Design review of a nanobody against the synaptotagmin-16 C2 domain

The site on the C2 domain of human synaptotagmin-16 posed a problem of mixed chemistry. Leucine, proline and alanine residues lay among lysines and acidic side chains, many of them on loops, so a binder had to cover nonpolar surface while leaving the nearby charges paired or in water.

Target sequence: KCGDLDVIFEYRAASQKLTVTIVRAQGLPDKDRSGVNSWQVHVVLLPGKKHRGRTNIQRGPNPVFREKVTFAKLEPRDVAACAVRFRLYAARKMTRERMMGEKLFYLSHLHPEGEMKVTL

Starting nanobody sequence: QLQLVESGGGLVQPGGSLRLSCEASGFTVSSYVMGWYRQAPGKQRELVAFIDKDGSTEYADSVKGRFTISRDNAKNTVYLQMNSLRPEDTAIYYCAAVIRIEYGLRFYWGKGTPVTVSS

Computed backbone of the complex, before any changes:
């Protein structure tokens, strides 16, 4: 486990849209131990790999993103068969980015609107 | 007419293995994202694994390292090799063909094959 990600899920059946807000990350590895202070979150709607988004790079021990990724044309009957995969990357300018953690969230477990914690 | 027929389910002891098959008719399995899902009693259907058109695969965290999805285009069949089975893997397993629409997904489902893992 490398930290927690605060997210908001919102599904609007009338518009057939799922919006995932990436609020912030917490509990990330200490800069002194990890050598990393820049972070990016990648979000993928599964199955398949075409529907994806990513945040801007944010710095600090508790990066704040406040970014939305929207997945459209998602029929209510199909949403429970989908999952959202979160990946936290350590962003590096001189080397390849490094995946620090990931979590698959099943949309069948989606509950009412509100901030929730995804452990990476 | 599109059709998916799963087979290979059954009763197996913990630690055992099973290989599920999904034979497709009416379409070519390599033209779509193909997936395996499972539904335990009293729970909703959940993703287990999928194989994309280019052959790349993804797995649910709970099955990584134990399950392998594969595809045999000559037989128009998708497989799920399940190793190191646990009682928690008990479910009806469904094959799905996933059809992309612009910015969305639509699913065609098989009838399912039951898997029971118990002593």
């Amino acid at each position: 486990k490398c930290g927690d990600l605060d997210v908001i899920f919102e599904y609007r059946a009338a518009s057939q849209k799922l919006t995932v807000t990436i609020v912030r990350a917490q509990g990330l590895p200490d800069k002194d131990r990890s050598g990393v202070n820049s972070w990016q979150v990648h979000v993928v709607l599964l199955p398949g790999k075409k529907h994806r988004g990513r945040t801007n790079i944010q710095r600090g021990p508790n990066p704040v993103f406040r970014e939305k990724v929207t997945f459209a044309k998602l029929e209510p009957r199909d949403v429970a068969a989908c999952a959202v995969r979160f990946r936290l990357y350590a962003a590096r300018k001189m080397t390849r980015e490094r995946m620090m953690g990931e979590k698959l969230f099943y949309l069948s477990h989606l509950h009412p609107e509100g901030e929730m914690k995804v452990t990476l | 007419q599109l059709q998916l027929v799963e087979s290979g389910g059954g009763l197996v002891q913990p630690g055992g293995s099973l290989r599920l098959s999904c034979e497709a008719s009416g379409f070519t399995v390599s033209s779509y994202v193909m997936g395996w899902y499972r539904q335990a009693p009293g729970k909703q259907r959940e993703l287990v694994a999928f194989i994309d058109k280019d052959g790349s695969t993804e797995y649910a965290d709970s099955v990584k390292g134990r399950f392998t999805i594969s595809r045999d285009n000559a037989k128009n069949t998708v497989y799920l090799q399940m190793n190191s089975l646990r009682p928690e893997d008990t479910a009806i397993y469904y094959c799905a063909a996933v059809i992309r629409i612009e910015y969305g997904l639509r699913f065609y489902w098989g009838k399912g094959t039951p898997v029971t893992v118990s002593s």

Residues are numbered sequentially along each chain, not by an antibody scheme. Every structure and outcome here came from a computed view of the interface, and none was measured in a laboratory.

At the start, binder V33, F50, V98, L105 and F107 gathered around target L46, P47 and G48. Framework residues Y37 and W109 rested on target A81, and binder E58 formed a salt bridge with target R85. This design was the first running best.

The first candidate, E102D/G104E in CDR3, left predicted binding about the same. The shorter acid at position 102 traded packing and a salt bridge with target K73 for a backbone hydrogen bond, while the new glutamate sat near the like charge of target E75. Neither change was kept.

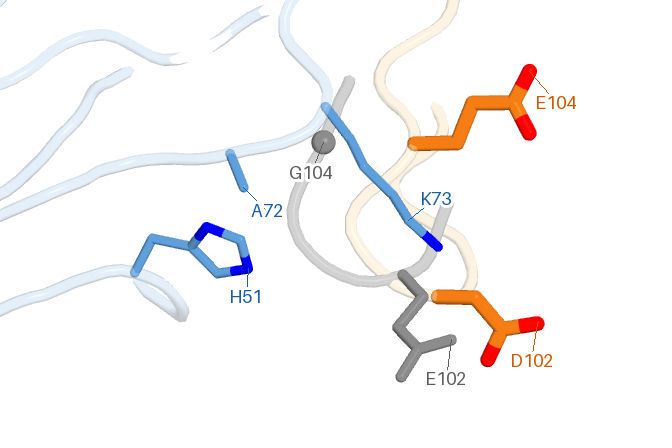
E102D/G104E beside target H51, A72 and K73, with old side chains in gray, new ones in orange and target residues in blue. Here and below, any dashes link polar atoms that lie close in one sampled model; some don't hold up in repeat predictions, and the text doesn't count them.

With I101V/Y103G, also in CDR3, the modelled interface improved, and this became the running best. The isoleucine had only grazed target K73, and valine made no lasting contact. Glycine gave up the tyrosine's packing on target A72. The contacts did not explain the gain, and neither change could be credited alone.

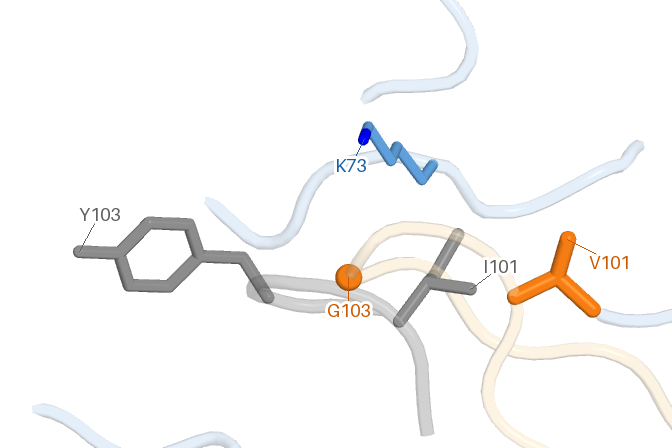
I101V/Y103G near target K73, with the old binder laid onto the new pose.

R100D/G103Y in CDR3 made no appreciable difference to predicted binding and was set aside. Aspartate replaced a positive charge beside target K50 and hydrogen-bonded to target H51, while the restored tyrosine met target A72 through packing and a backbone bond. These plausible contacts brought no net benefit, though one change may have masked the other.

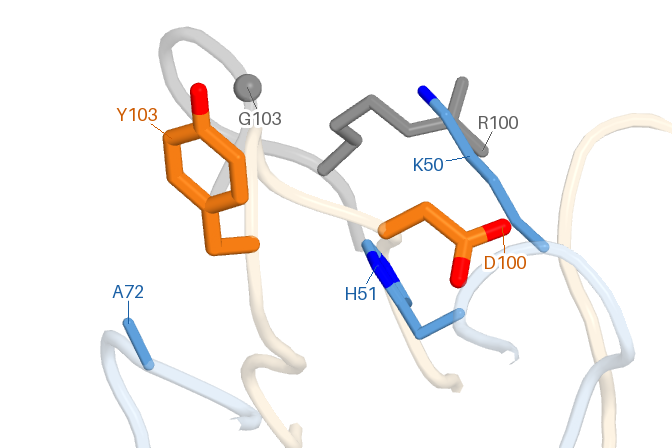
R100D/G103Y with target K50, H51 and A72, the old binder superimposed on the new pose.

In CDR2, K53P left the modelled interface about as good as before. Neither lysine nor proline held a steady contact with the target, and the running best stayed as it was.

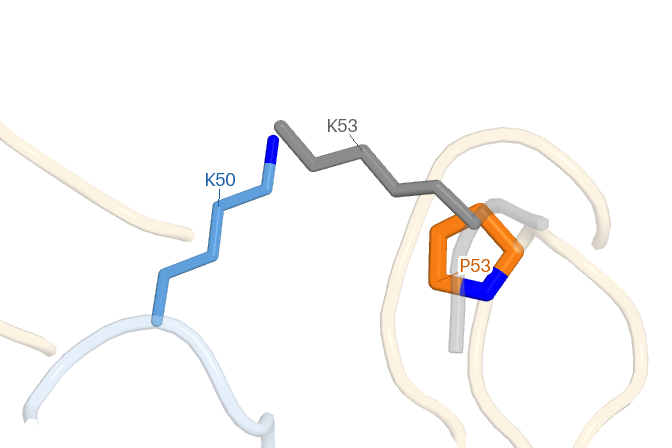
K53P shown with target K50.

Predicted binding was also essentially unchanged by K53Q, which was not kept. Glutamine found no lasting partner either, and the loss of a hydrogen bond from binder S56 to target K49 carried no evident cost.

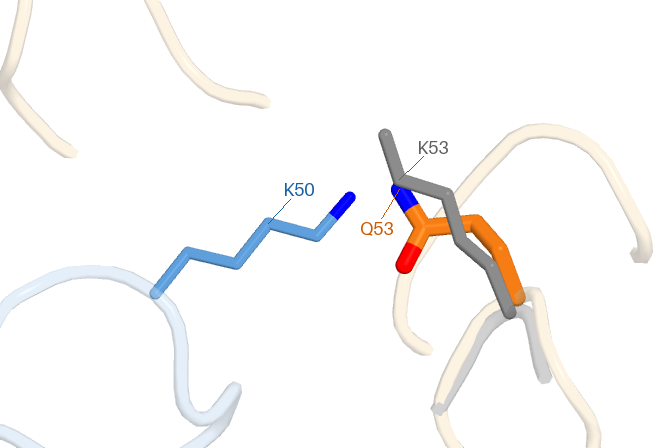
K53Q shown with target K50.

V33Y/R106K, spanning CDR1 and CDR3, gave weaker predicted binding and was dropped. Tyrosine lay against target G48 as valine had, but binder F50 lost its contact there. The lysine gained a salt bridge to target E75 while remaining near the positive target R77. The large ring may have crowded F50, although the pair did not isolate that effect.

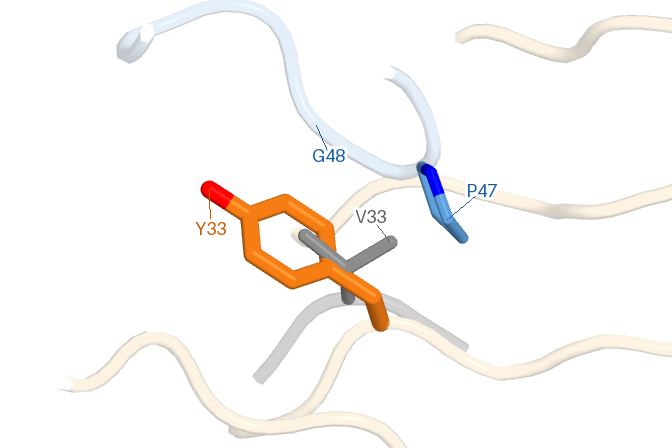
V33Y beside target P47 and G48.

The CDR2 change D52E left predicted binding level with the running best and was not carried forward. Aspartate had scarcely reached target G48 and K49, whereas glutamate lay against both and hydrogen-bonded to the G48 backbone. Binder F50 lost its contact with that glycine, suggesting that one contact had been exchanged for another.

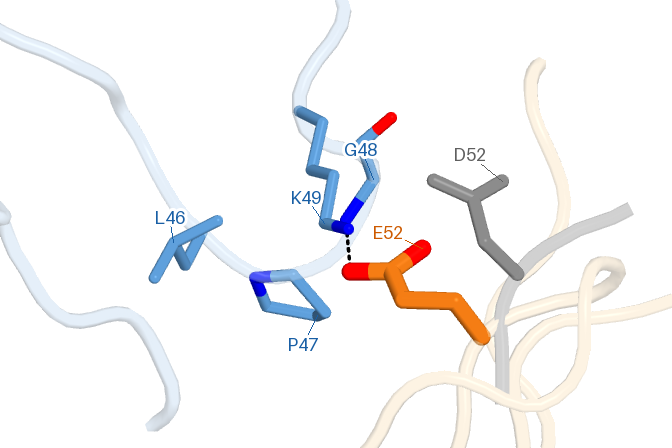
D52E alongside target L46, P47, G48 and K49.

With G103Y/G104Y in CDR3, the modelled interface neither improved nor deteriorated, so the glycines stayed. Where they had made only glancing contact, the rings leaned on target K73 and E75. Meanwhile, binder R100 and L105 lost their packing on target K50 and H51, respectively, which may have offset the added surface.

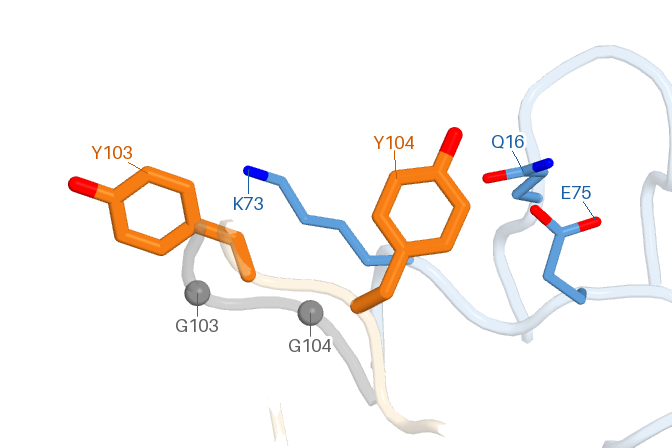
G103Y/G104Y with target Q16, K73 and E75.

Predicted binding was stronger with R100N in CDR3, which joined I101V/Y103G in the running best. Asparagine kept the packing on target K50 without arginine's like charge, and hydrogen-bonded to target H51. Binder V101 gained a backbone bond to that histidine, and binder R106 paired with target E75. Charge relief probably helped, but the aspartate candidate had shared most of these features without a gain. It had lacked the V101 bond and carried tyrosine at position 103, so the seating of the loop may also have mattered.

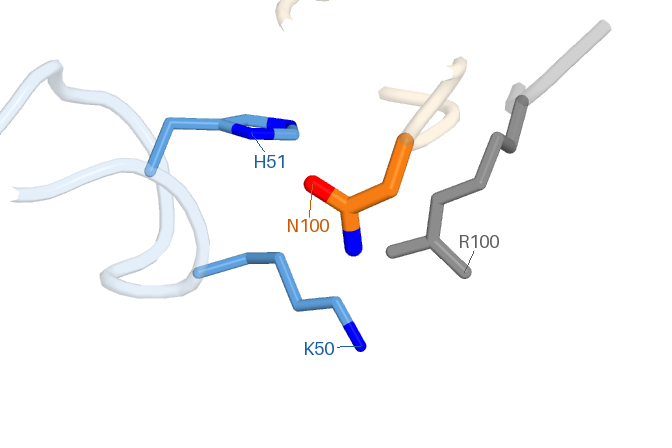
R100N beside target K50 and H51.

K53I in CDR2 had little effect on predicted binding and was not retained. Like proline and glutamine before it, isoleucine made no steady contact, consistent with a position outside the working interface.

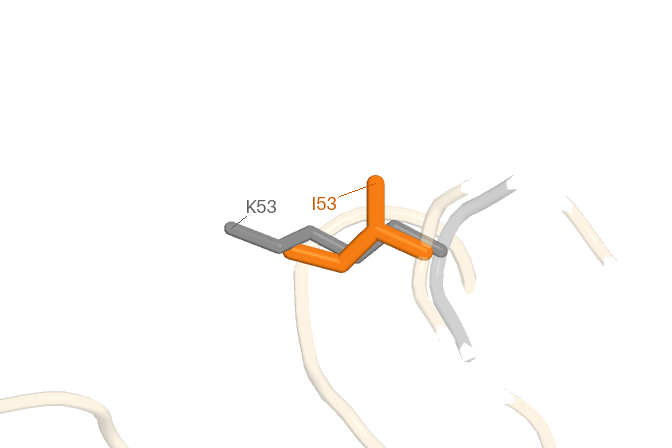
K53I, with no target residue close enough to be drawn.

The modelled interface deteriorated sharply with L105E in CDR3, and leucine was kept. It had packed against target L45 and H51, whereas glutamate only brushed the surrounding residues. Binder V33 and F50 also lost target G48, and the bond from binder V101 to target H51 disappeared. The likely cause was a charge placed in a partly nonpolar recess, with no firm partner to repay the loss of water.

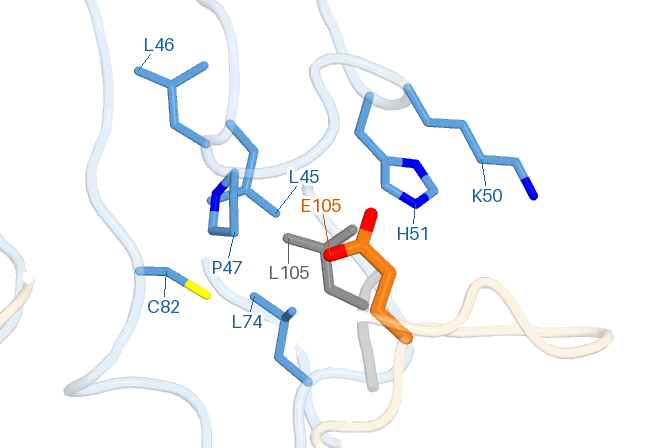
L105E among target L45, L46, P47, K50, H51, L74 and C82.

E58Q/G104I, in CDR2 and CDR3, weakened predicted binding and was discarded. Glutamine exchanged salt bridges to target K49 and R85 for a hydrogen bond to R85 and packing on target L46. Isoleucine rested on target K73 but lost the glycine's backbone bonds to target H51 and A72, and binder N100 lost its contacts too. Either the missing charge or the disturbed loop could have been responsible.

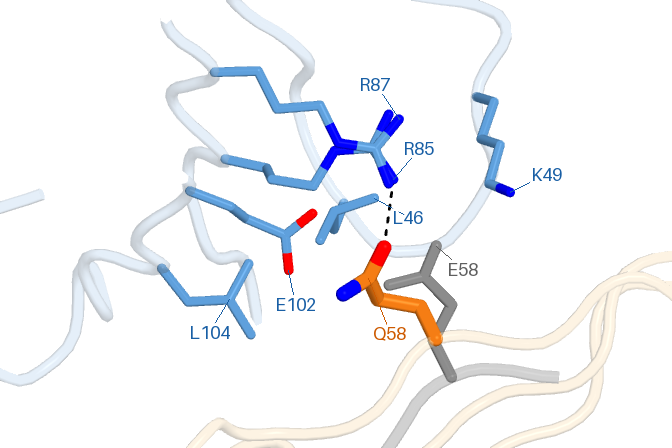
E58Q with target L46, K49, R85, R87, E102 and L104.

With G103L alone in CDR3, predicted binding was weaker, and the running best stood. Leucine preserved the backbone bond to target A72 and added packing there, so the contacts did not account for the loss. Glycine may have allowed an easier turn, though tyrosine had been tolerated here in paired changes before R100N.

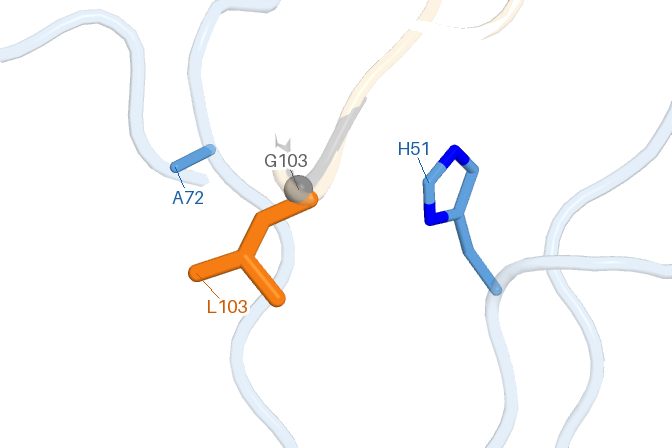
G103L beside target H51 and A72.

F50L in CDR2 made the modelled interface deteriorate and was not kept. Leucine still covered target L46 and P47 but fell short of G48, and binder V33 lost its packing on the same loop. The broad aromatic ring probably filled this space better and supported its neighbour.

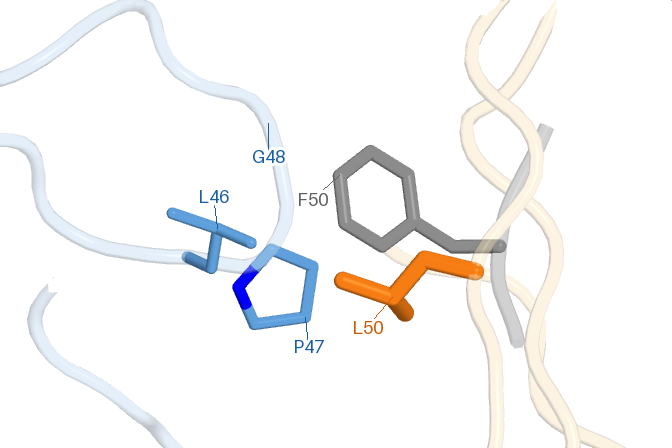
F50L against target L46, P47 and G48.

V33I/I99A, in CDR1 and CDR3, produced stronger predicted binding and became the running best. Isoleucine covered target P47 and G48 as valine had, while position 99 had no steady contact before or after. Binder W109 gained a hydrogen bond to target D78, and binder R106 lost its salt bridge to target E75. A fuller fit at position 33 or an indirect effect on CDR3 could have explained the gain, but the changes were not tested separately.

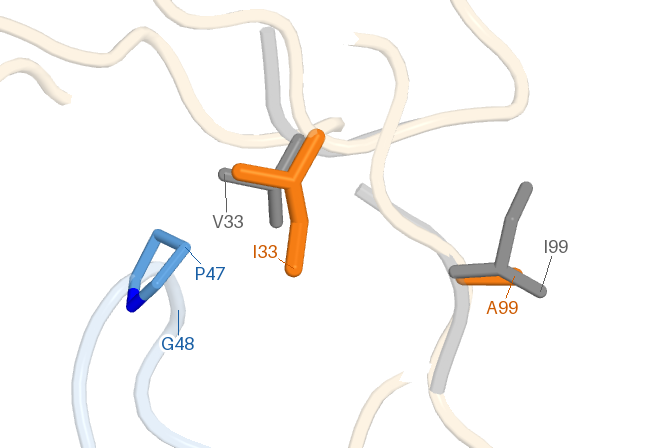
V33I/I99A with target P47 and G48.

Predicted binding was far weaker with I33P/G104S, in CDR1 and CDR3, and neither change was adopted. Proline kept contact with target G48 but lost P47. Serine engaged target K73 in place of the glycine's backbone bonds to target H51 and A72, and binder N100 came away from target K50 and H51. This echoed the G104I candidate and suggested that a side chain here unseated the loop, although proline may have shared the blame.

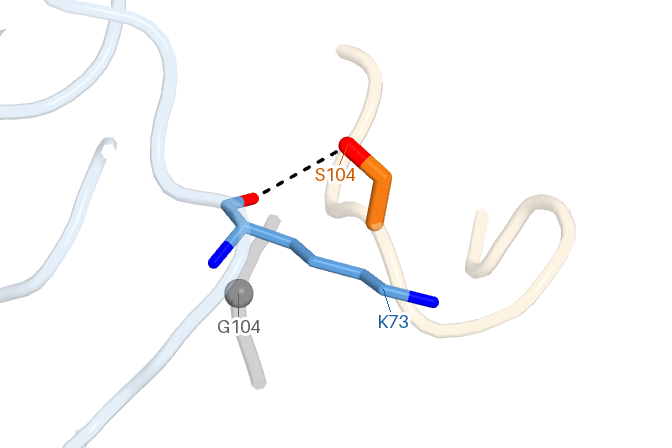
G104S near target K73, with the old binder laid onto the new pose.

The best design overall carried V33I/I99A/R100N/I101V/Y103G. Its predicted binding was far stronger than that of the starting nanobody, and its interface was modelled with confidence.

Final nanobody sequence: QLQLVESGGGLVQPGGSLRLSCEASGFTVSSYIMGWYRQAPGKQRELVAFIDKDGSTEYADSVKGRFTISRDNAKNTVYLQMNSLRPEDTAIYYCAAVANVEGGLRFYWGKGTPVTVSS

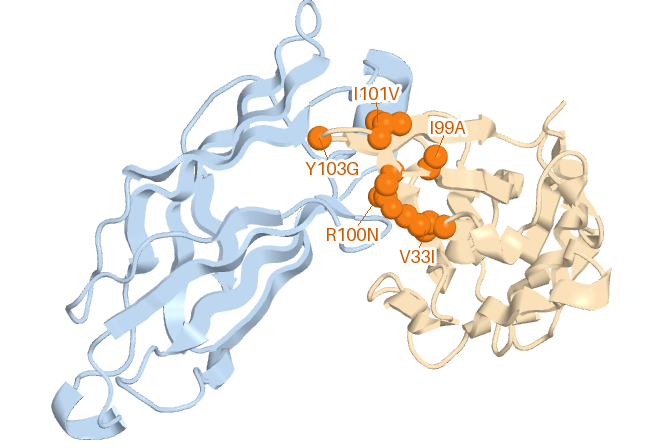
The whole final complex, with the target in pale blue, the binder in pale orange and side chains that differ from the start as orange spheres.

The predictions favored nonpolar cover over target L45 to G48, supplied by leucine at binder position 105, phenylalanine at 50 and a branched aliphatic residue at 33. Binder V98 and F107 on target P47, and binder Y37 and W109 on target A81, extended that surface but were never varied. Along target K50, H51 and A72, the preferred CDR3 had a neutral asparagine at 100 and glycines at 103 and 104, with the backbone supplying much of the hydrogen bonding. An acid at binder 58, facing target R85, appeared worth keeping, while binder 53 made little difference.

The clearest things to avoid in the modelled binder were an acid at 105 and leucine at 50 or 103. Paired changes also cast doubt on tyrosine or proline at 33, and on a side chain at 104 once that backbone was bonded to the target.